Interviewer: What stands out at this site on the target, a DUF2203 family protein from Chloroflexota?

Designer: A phenylalanine on a helix, offering an aromatic surface amid small aliphatic and charged side chains. The structures here are computed, and every gain, loss or lack of change is likewise an estimate, never a measurement.

Interviewer: The target's sequence is MERRQFTLDEANALVPWLEETFQRLANMRREQTDAQSRLDELLEHRGSNGSSSSNETMQQAQGNVDRLARLMEEGFQDILAEGIIVRDVATGLVDFPSQREGREVFLCWIRGEEPIDFWHETNRGFAHRQPL

The starting nanobody, numbered sequentially and not by an antibody scheme, is QVQLQESGGGLVQAGGSLRLSCAKSGRGYVILRMGWFRQAPGKEREFVAAINLYFGSTNYADSVKGRFTILRDKGMNTAYLQMNSLEPEDTAVYYCAAEDLMSGPTGEYQFWGQGTQVTVSS

Predicted structure:
Amino acid sequence: MERRQFTLDEANALVPWLEETFQRLANMRREQTDAQSRLDELLEHRGSNGSSSSNETMQQAQGNVDRLARLMEEGFQDILAEGIIVRDVATGLVDFPSQREGREVFLCWIRGEEPIDFWHETNRGFAHRQPL
Amino acid sequence: QVQLQESGGGLVQAGGSLRLSCAKSGRGYVILRMGWFRQAPGKEREFVAAINLYFGSTNYADSVKGRFTILRDKGMNTAYLQMNSLEPEDTAVYYCAAEDLMSGPTGEYQFWGQGTQVTVSS
């Protein structure tokens, strides 16, 4: 199946949504880190204590960690569903497949840039990107 | 927490084949990539192969291209390393690794298995 090809205008129209989505993923990662730390503490106490009450609290903490992972995966999948190639989720680096002079290239965007100003060959990456 | 368990290592004669498996278990992380690294005695650990669990794209070290193939199962819980045309220089402990969705731009692997020994005799 051929992948979606973006014009510059189409890609630029998605930038505000990408900014919001990556911010949401970053927020969820912070919450997940906190939830994982709480779970680790509870697991350590279970090794010392072993109570039933501790067991139920541990299940709730695990549920919180799992829920955040699902939400993060959903946000990531929303980006993929548009046909956008995600290179690095943490920094918010993506490529949009596009056409330039009759061949496929990638329009290159990283979180904080507006508008999209760069492209690179499909066999190159961020470090070799060129001004539009 | 994510746990990785390798299997399939062993002794094989030069020219032979082995298939390593790495089973991922545990919860709380979204794993983007699984990979294989190896460390021979007296050497630094080196990259062998990796696969993106969402795109299916693969990367290989030059030393194994054409001989090794990394694969994944449909459930995204197991990565395999098919090693063909093995040479004595492939002798090493092979480690499975996993990269979390939110790793930085350098692709840092957060989770590691215990390793499985592969020995290729001449």
């Amino acid at each position: 199946m051929e992948r979606r090809q973006f014009t510059l205008d189409e890609a630029n129209a998605l930038v505000p949504w990408l900014e919001e989505t990556f911010q949401r993923l970053a927020n969820m990662r912070r919450e997940q880190t906190d939830a994982q730390s709480r779970l680790d503490e509870l697991l350590e106490h279970r090794g010392s204590n072993g109570s039933s009450s501790s067991n139920e609290t541990m299940q709730q903490a695990q549920g919180n960690v799992d829920r955040l992972a699902r939400l993060m995966e959903e946000g990531f999948q929303d980006i993929l569903a548009e046909g956008i190639i995600v290179r690095d989720v943490a920094t918010g680096l993506v490529d949009f497949p596009s056409q330039r002079e009759g061949r496929e290239v990638f329009l290159c965007w990283i979180r904080g840039e507006e508008p999209i100003d760069f492209w690179h060959e499909t066999n190159r990456g961020f470090a070799h990107r060129q001004p539009l | 927490q994510v746990q990785l368990q390798e299997s399939g290592g062993g002794l094989v004669q030069a020219g032979g084949s082995l298939r390593l498996s790495c089973a991922k278990s545990g919860r709380g992380y979204v794993i983007l990539r699984m990979g294989w690294f190896r460390q021979a005695p007296g050497k630094e650990r080196e990259f062998v192969a990796a696969i993106n669990l969402y795109f299916g794209s693969t990367n290989y070290a030059d030393s194994v291209k054409g001989r090794f193939t990394i694969l994944r199962d449909k459930g995204m819980n197991t990565a395999y390393l098919q090693m063909n045309s093995l040479e004595p220089e492939d002798t090493a402990v092979y480690y499975c690794a996993a990269e979390d969705l939110m790793s930085g731009p350098t692709g840092e692997y957060q989770f590691w298995g215990q390793g499985t020994q592969v020995t290729v005799s001449s």

How do they meet?

Designer: The binder's CDR1 lies along the helix bearing the target's Asp66, Ala69, Glu73 and that phenylalanine, Phe76. CDR2 continues toward Leu80, while CDR3 reaches the target's Arg29 and Val89.

Interviewer: Round one combines G28T and Y29K in CDR1, F55W in CDR2 and S103R in CDR3. What happens?

Designer: A large predicted loss. The binder's Gly28 backbone had hydrogen-bonded to the target's Gln32, and its Phe55 had rested on Leu80; the other two positions made only glancing contact. The variant has no reliable placement, so no single edit can be blamed.

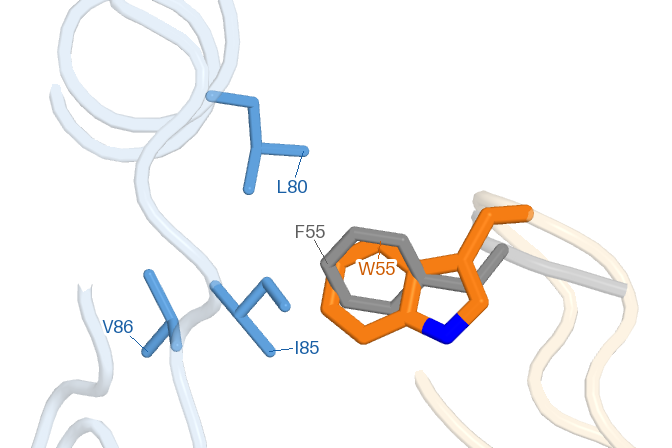
F55W laid onto the earlier pose near Leu80, Ile85 and Val86, with the old side chain gray, the new one orange and target residues blue. Each close-up shows one of several predicted models, with close polar atoms joined by dashes; a bond that most other predictions lack is treated as absent in the text.

Interviewer: And S103E alone?

Designer: That is a predicted loss. The binder's Ser103 grazes the target's Asp88 and Ala90, while glutamate grazes only Asp88. Bringing two negative charges together may be the cost.

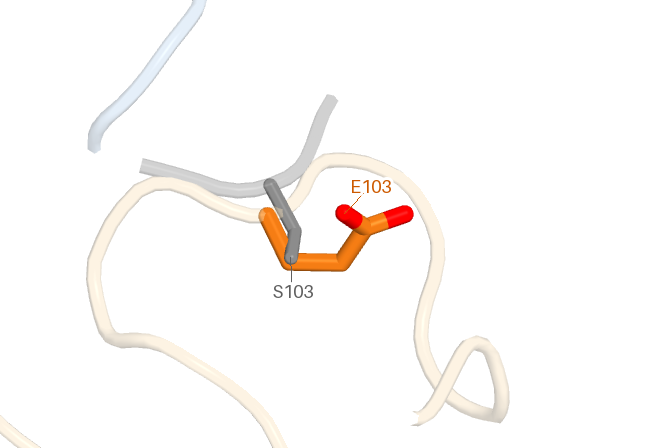
S103E, with no target residue close enough to be drawn.

Interviewer: What about Y54R and F55Y in CDR2, with D100Y and Q110E in CDR3?

Designer: The predicted loss is large, and the docking becomes uncertain. The binder's Tyr54 had hydrogen-bonded to the target's Glu73 and packed against Phe76, Gln77 and Leu80, while its Asp100 paired with the target's Arg29. Either disruption could contribute.

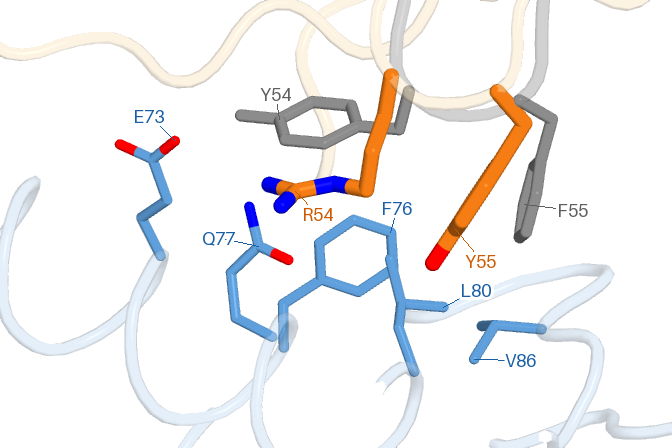
Y54R and F55Y laid onto the earlier pose near the target's Glu73, Phe76, Gln77 and Leu80.

Interviewer: Round four takes Y54M, D100G, L101V and Q110G. How does it fare?

Designer: It suffers a large predicted loss, with no dependable pose. Besides changing the binder's Tyr54 and Asp100, it shortens Leu101, which sat against the target's Phe76 and Val89. Smaller side chains may leave that hydrophobic surface poorly covered.

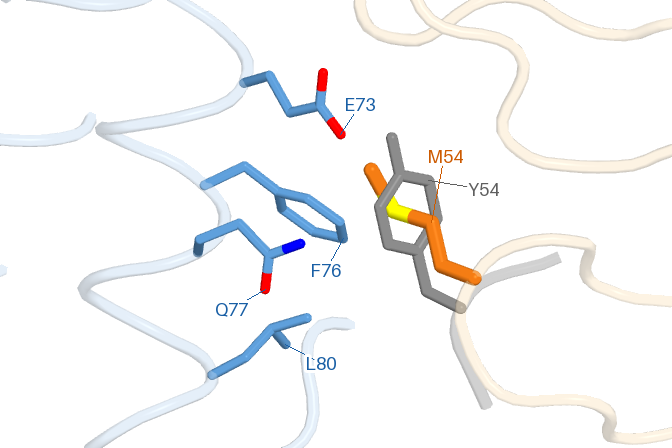
Y54M laid onto the earlier pose near the target's Glu73, Phe76, Gln77 and Leu80.

Interviewer: What does M102L do in CDR3?

Designer: It brings a large predicted loss. Like methionine, leucine contacts the target's Leu25, Arg29 and Val89, and it adds a backbone hydrogen bond to Arg29. Elsewhere, the binder's Arg27 stops packing against the target's Asp66. That hardly explains so large a drop, though a flexible, unbranched chain may fit better here.

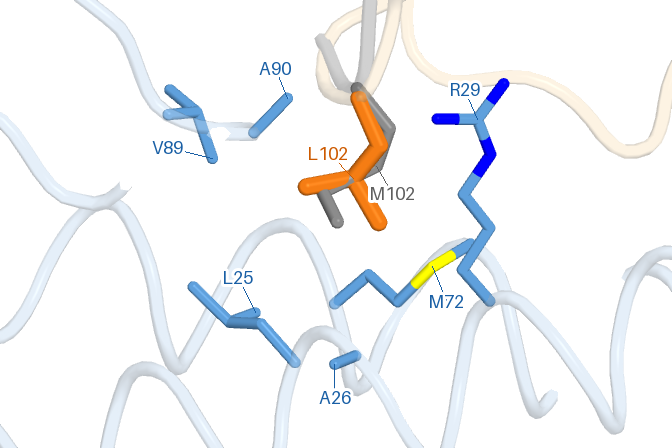
M102L among the target's Leu25, Arg29, Met72 and Val89.

Interviewer: Suppose CDR1 gets R27Y, V30H and L32E, and CDR3 gets P105N?

Designer: A large loss is predicted. The binder adopts a different pose, where none of these positions holds a steady contact. Gone are its Arg27 salt bridge to the target's Asp66, its Val30 packing on Ala69 and Glu73, and its Leu32 contact with Phe76.

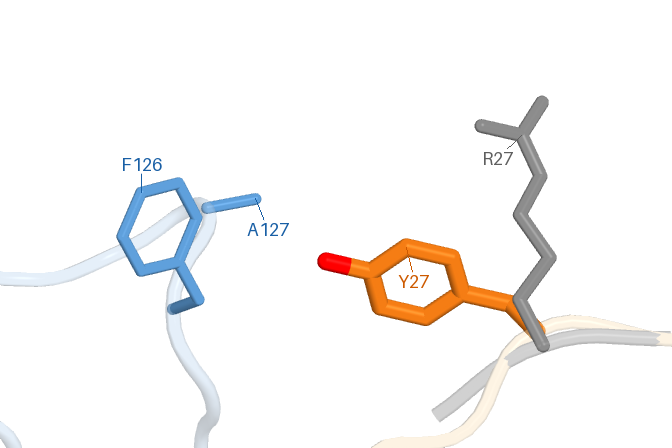
R27Y, with the old binder laid onto the new pose, near the target's Phe126 and Ala127.

Interviewer: Round seven is F55D. What comes of it?

Designer: A predicted gain, so this becomes the current lead. The binder's Phe55 lay against the target's Leu80, whereas aspartate has no lasting contact. The contacts don't explain the improvement, but that aromatic ring appears dispensable.

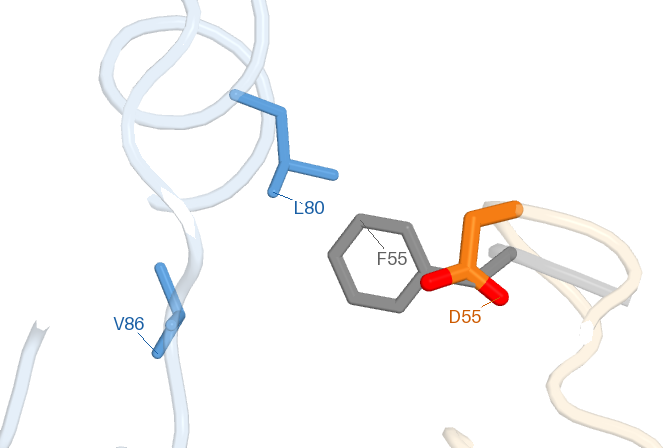
F55D near the target's Leu80 and Val86.

Interviewer: With Asp55 in place, what about S103R?

Designer: The prediction is essentially unchanged, and the edit isn't kept. Serine has no steady contact in the current lead, and arginine only brushes the target's Asp88 and Ala90. An opposite charge nearby doesn't guarantee a salt bridge.

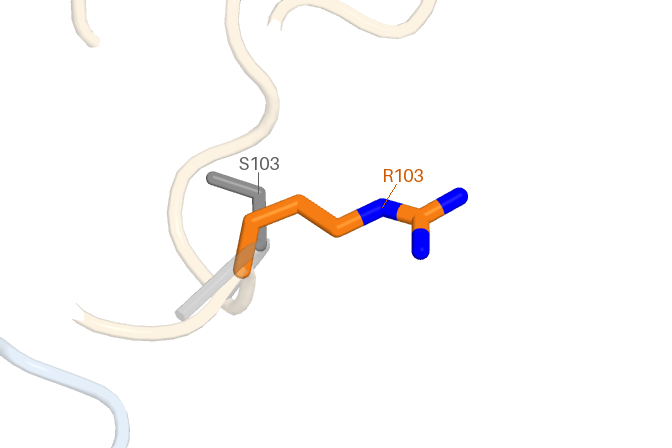
S103R, with no target residue near enough to show.

Interviewer: How do L32G, D100N, L101E and P105Q do together?

Designer: They give a large predicted loss and no trustworthy pose. The binder's Leu32 and Leu101 both covered the target's Phe76. Glycine has no side chain to offer and glutamate is charged, so losing that cover is a plausible cause, although the Asp100 salt bridge goes too.

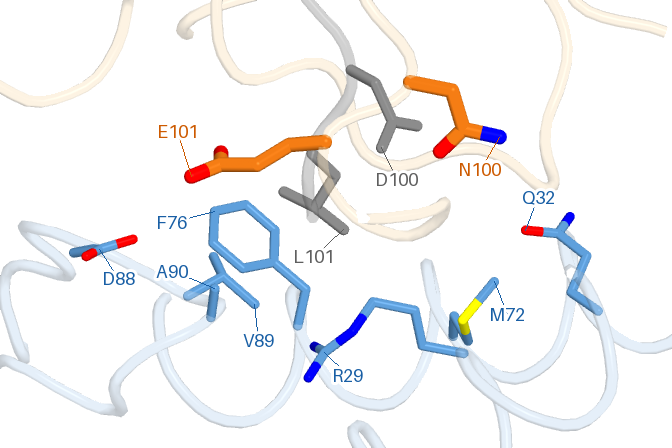
L101E and D100N near the target's Arg29, Gln32, Phe76 and Val89.

Interviewer: And R27F, G28P, Y54E and L101D?

Designer: Here the predicted loss is large, and the binder finds no convincing position. All three CDRs have a contact altered: to the target's Asp66 and Gln32 in CDR1, Glu73 in CDR2, and Phe76 in CDR3. Proline also restricts the backbone where glycine formed a hydrogen bond. These effects can't be separated.

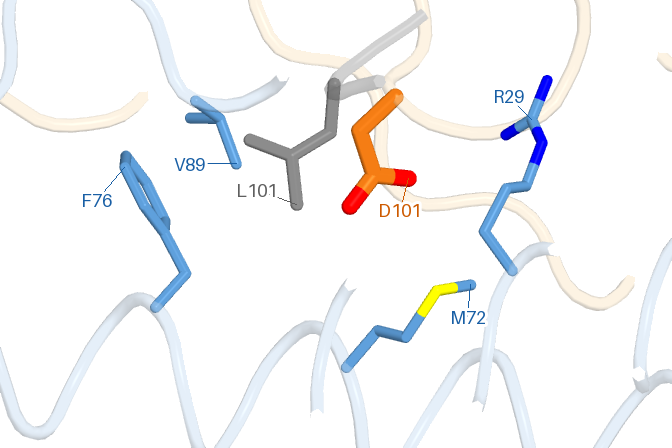
L101D laid onto the earlier pose near the target's Arg29, Met72, Phe76 and Val89.

Interviewer: Round eleven has R27D and V30L in CDR1, with G104V and T106Y in CDR3. The result?

Designer: A predicted loss. The binder's Asp27 puts a negative charge beside the target's Asp66, probably turning attraction into repulsion. Its Tyr106 packs on the target's Arg87, where threonine hydrogen-bonded to the backbone. Added contacts, from Leu30 to the target's Met72 and from Met102 to its Ala90, don't compensate.

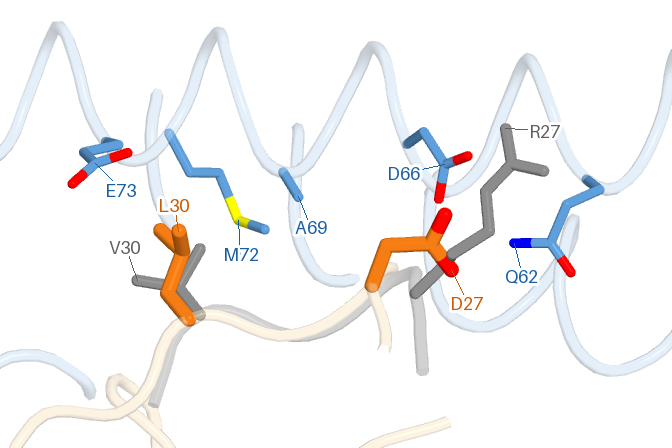
V30L and R27D beside the target's Gln62, Asp66, Ala69, Met72 and Glu73.

Interviewer: What about R27K, L101W, G104N and P105G?

Designer: That set yields a large predicted loss, with the placement unresolved. Lysine keeps the charge facing the target's Asp66 but has less reach than arginine. Tryptophan may be too bulky for leucine's place between the target's Phe76 and Val89, though neither edit is isolated.

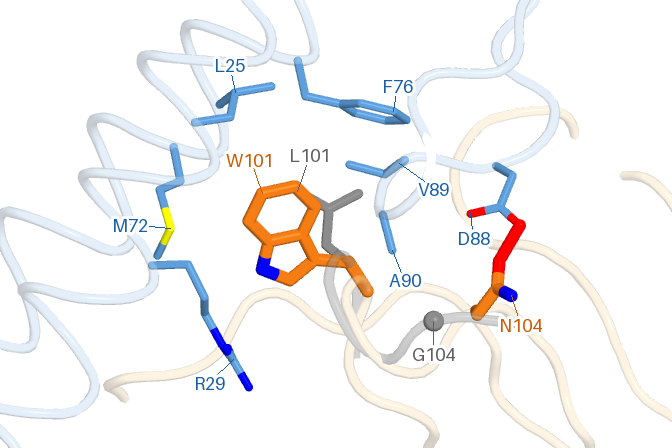
L101W and G104N near the target's Arg29, Phe76, Asp88 and Val89.

Interviewer: And Y29A by itself?

Designer: No real change is predicted, so the current lead stands. The binder's Tyr29 only skimmed the target's Arg29, Gln36 and Ala69, and alanine still skims Ala69. The binder's Met102 picks up contacts with the target's Arg29 backbone region and Met72, to no net benefit. The tyrosine ring seems to contribute little.

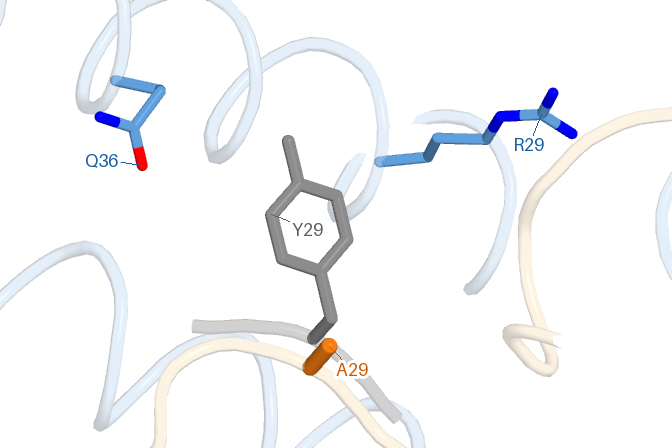
Y29A near the target's Arg29 and Gln36.

Interviewer: Round fourteen combines Y29I, V30R, L32I and D100Q. Where does it land?

Designer: At a large predicted loss. The binder's Arg30 forms a salt bridge with the target's Glu73, and Ile32 still meets Phe76. Its Gln100 trades the salt bridge to the target's Arg29 for a hydrogen bond to Gln32. These reasonable-looking contacts leave the drop unexplained.

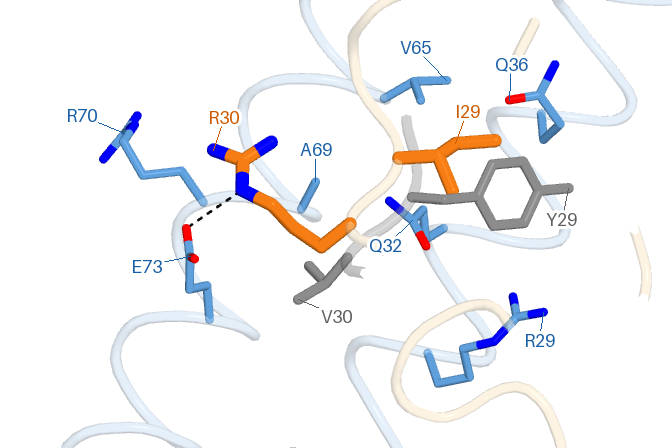
V30R and Y29I near the target's Arg29, Gln36, Ala69 and Glu73.

Interviewer: What does L101E do alone?

Designer: It causes a large predicted loss, leaving no credible pose. Leucine nestled against the target's Phe76 and Val89, and burying a carboxylate there is probably costly. This edit alone could account for round nine.

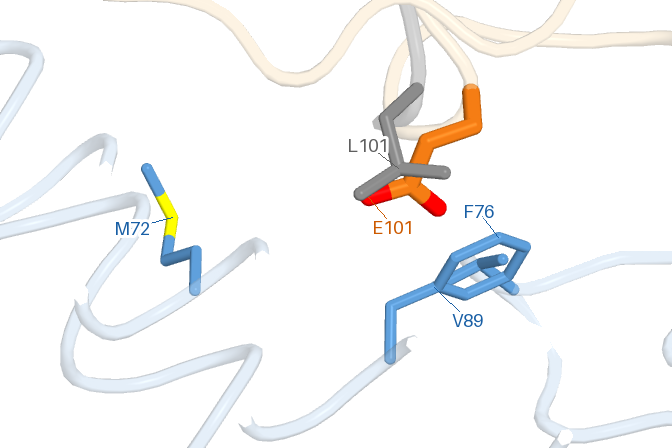
L101E beside the target's Met72, Phe76 and Val89.

Interviewer: And Y54M alone?

Designer: The outcome is a large predicted loss. Methionine still touches the target's Glu73 and Phe76, but loses the hydrogen bond to Glu73 and the packing on Gln77. Tyrosine likely suits this mixed surface by supplying both a broad ring and a hydroxyl.

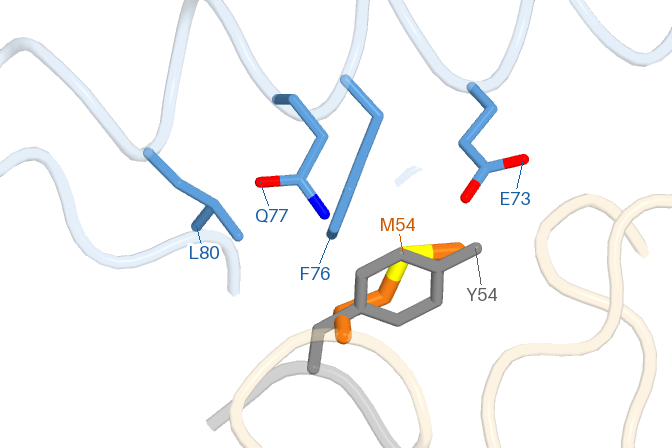
Y54M against the target's Glu73, Phe76, Gln77 and Leu80.

Interviewer: How about V30F?

Designer: It produces a large predicted loss. Valine sits on the target's Ala69 and Glu73; phenylalanine leaves Ala69 and reaches Met72 and Phe76. A compact side chain may fit best against this helix, which would agree with the losses in variants carrying histidine, leucine or arginine here.

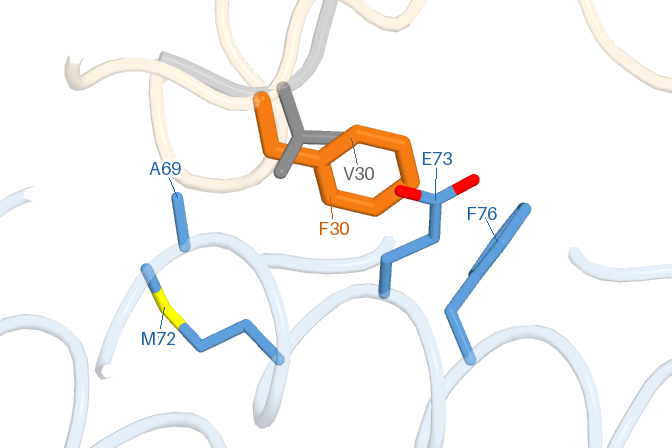
V30F by the target's Ala69, Met72, Glu73 and Phe76.

Interviewer: Round eighteen puts Y29K in CDR1 and E99K, S103R and E108D in CDR3. What happens?

Designer: A predicted gain, and all four carry into the current lead. The binder's Lys29 just grazes the target's Ala69, and the other three positions make no steady contact before or after. Its Pro105 now packs on the target's Asp88, while the Asp100 salt bridge and the Met102 contact with the target's Leu25 disappear. Altered charge or loop shape might help, but no single edit earns the credit.

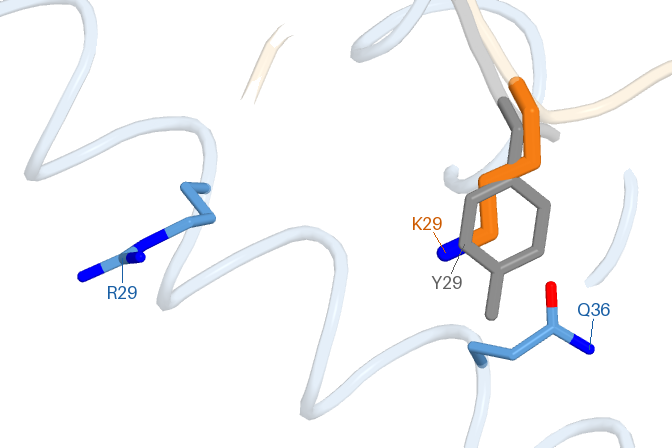
Y29K near the target's Arg29 and Gln36.

Interviewer: Which design is best overall?

Designer: That one, carrying Y29K, F55D, E99K, S103R and E108D. It shows a large predicted gain over the start, with a confidently modelled interface.

Its sequence is QVQLQESGGGLVQAGGSLRLSCAKSGRGKVILRMGWFRQAPGKEREFVAAINLYDGSTNYADSVKGRFTILRDKGMNTAYLQMNSLEPEDTAVYYCAAKDLMRGPTGDYQFWGQGTQVTVSS

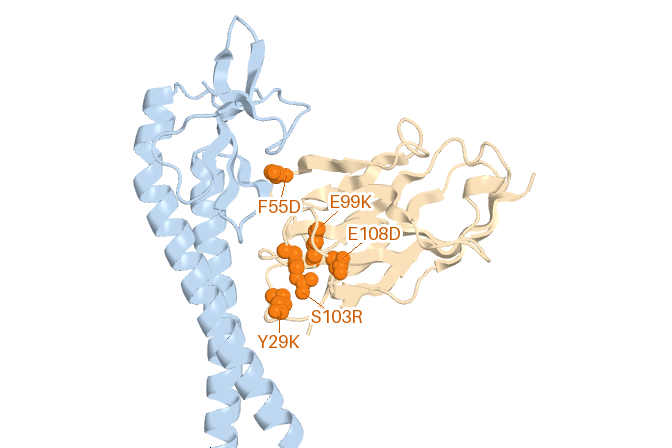
The final complex, with the target pale blue, the binder pale orange and side chains that differ from the start as orange spheres.

Interviewer: So what does this target want from a binder?

Designer: The predictions favor hydrophobic cover over the target's Phe76 and Val89, with polar contacts around it. Single edits support the binder's Leu101 on that patch, flexible Met102 beside it, compact Val30 over the target's Ala69, and Tyr54 hydrogen-bonding to the target's Glu73. The binder's Arg27, Gly28 and Leu32 also persist, meeting the target's Asp66, Gln32 and Phe76 respectively, though they are only ever changed in groups.

The gains come from the margins: binder positions 29 and 55 need no aromatic ring, and the Asp100 salt bridge can lapse. The predictions argue against acids at binder positions 101 and 103, and probably 27, against bulk at 30, and against assuming that an extra contact means a better design.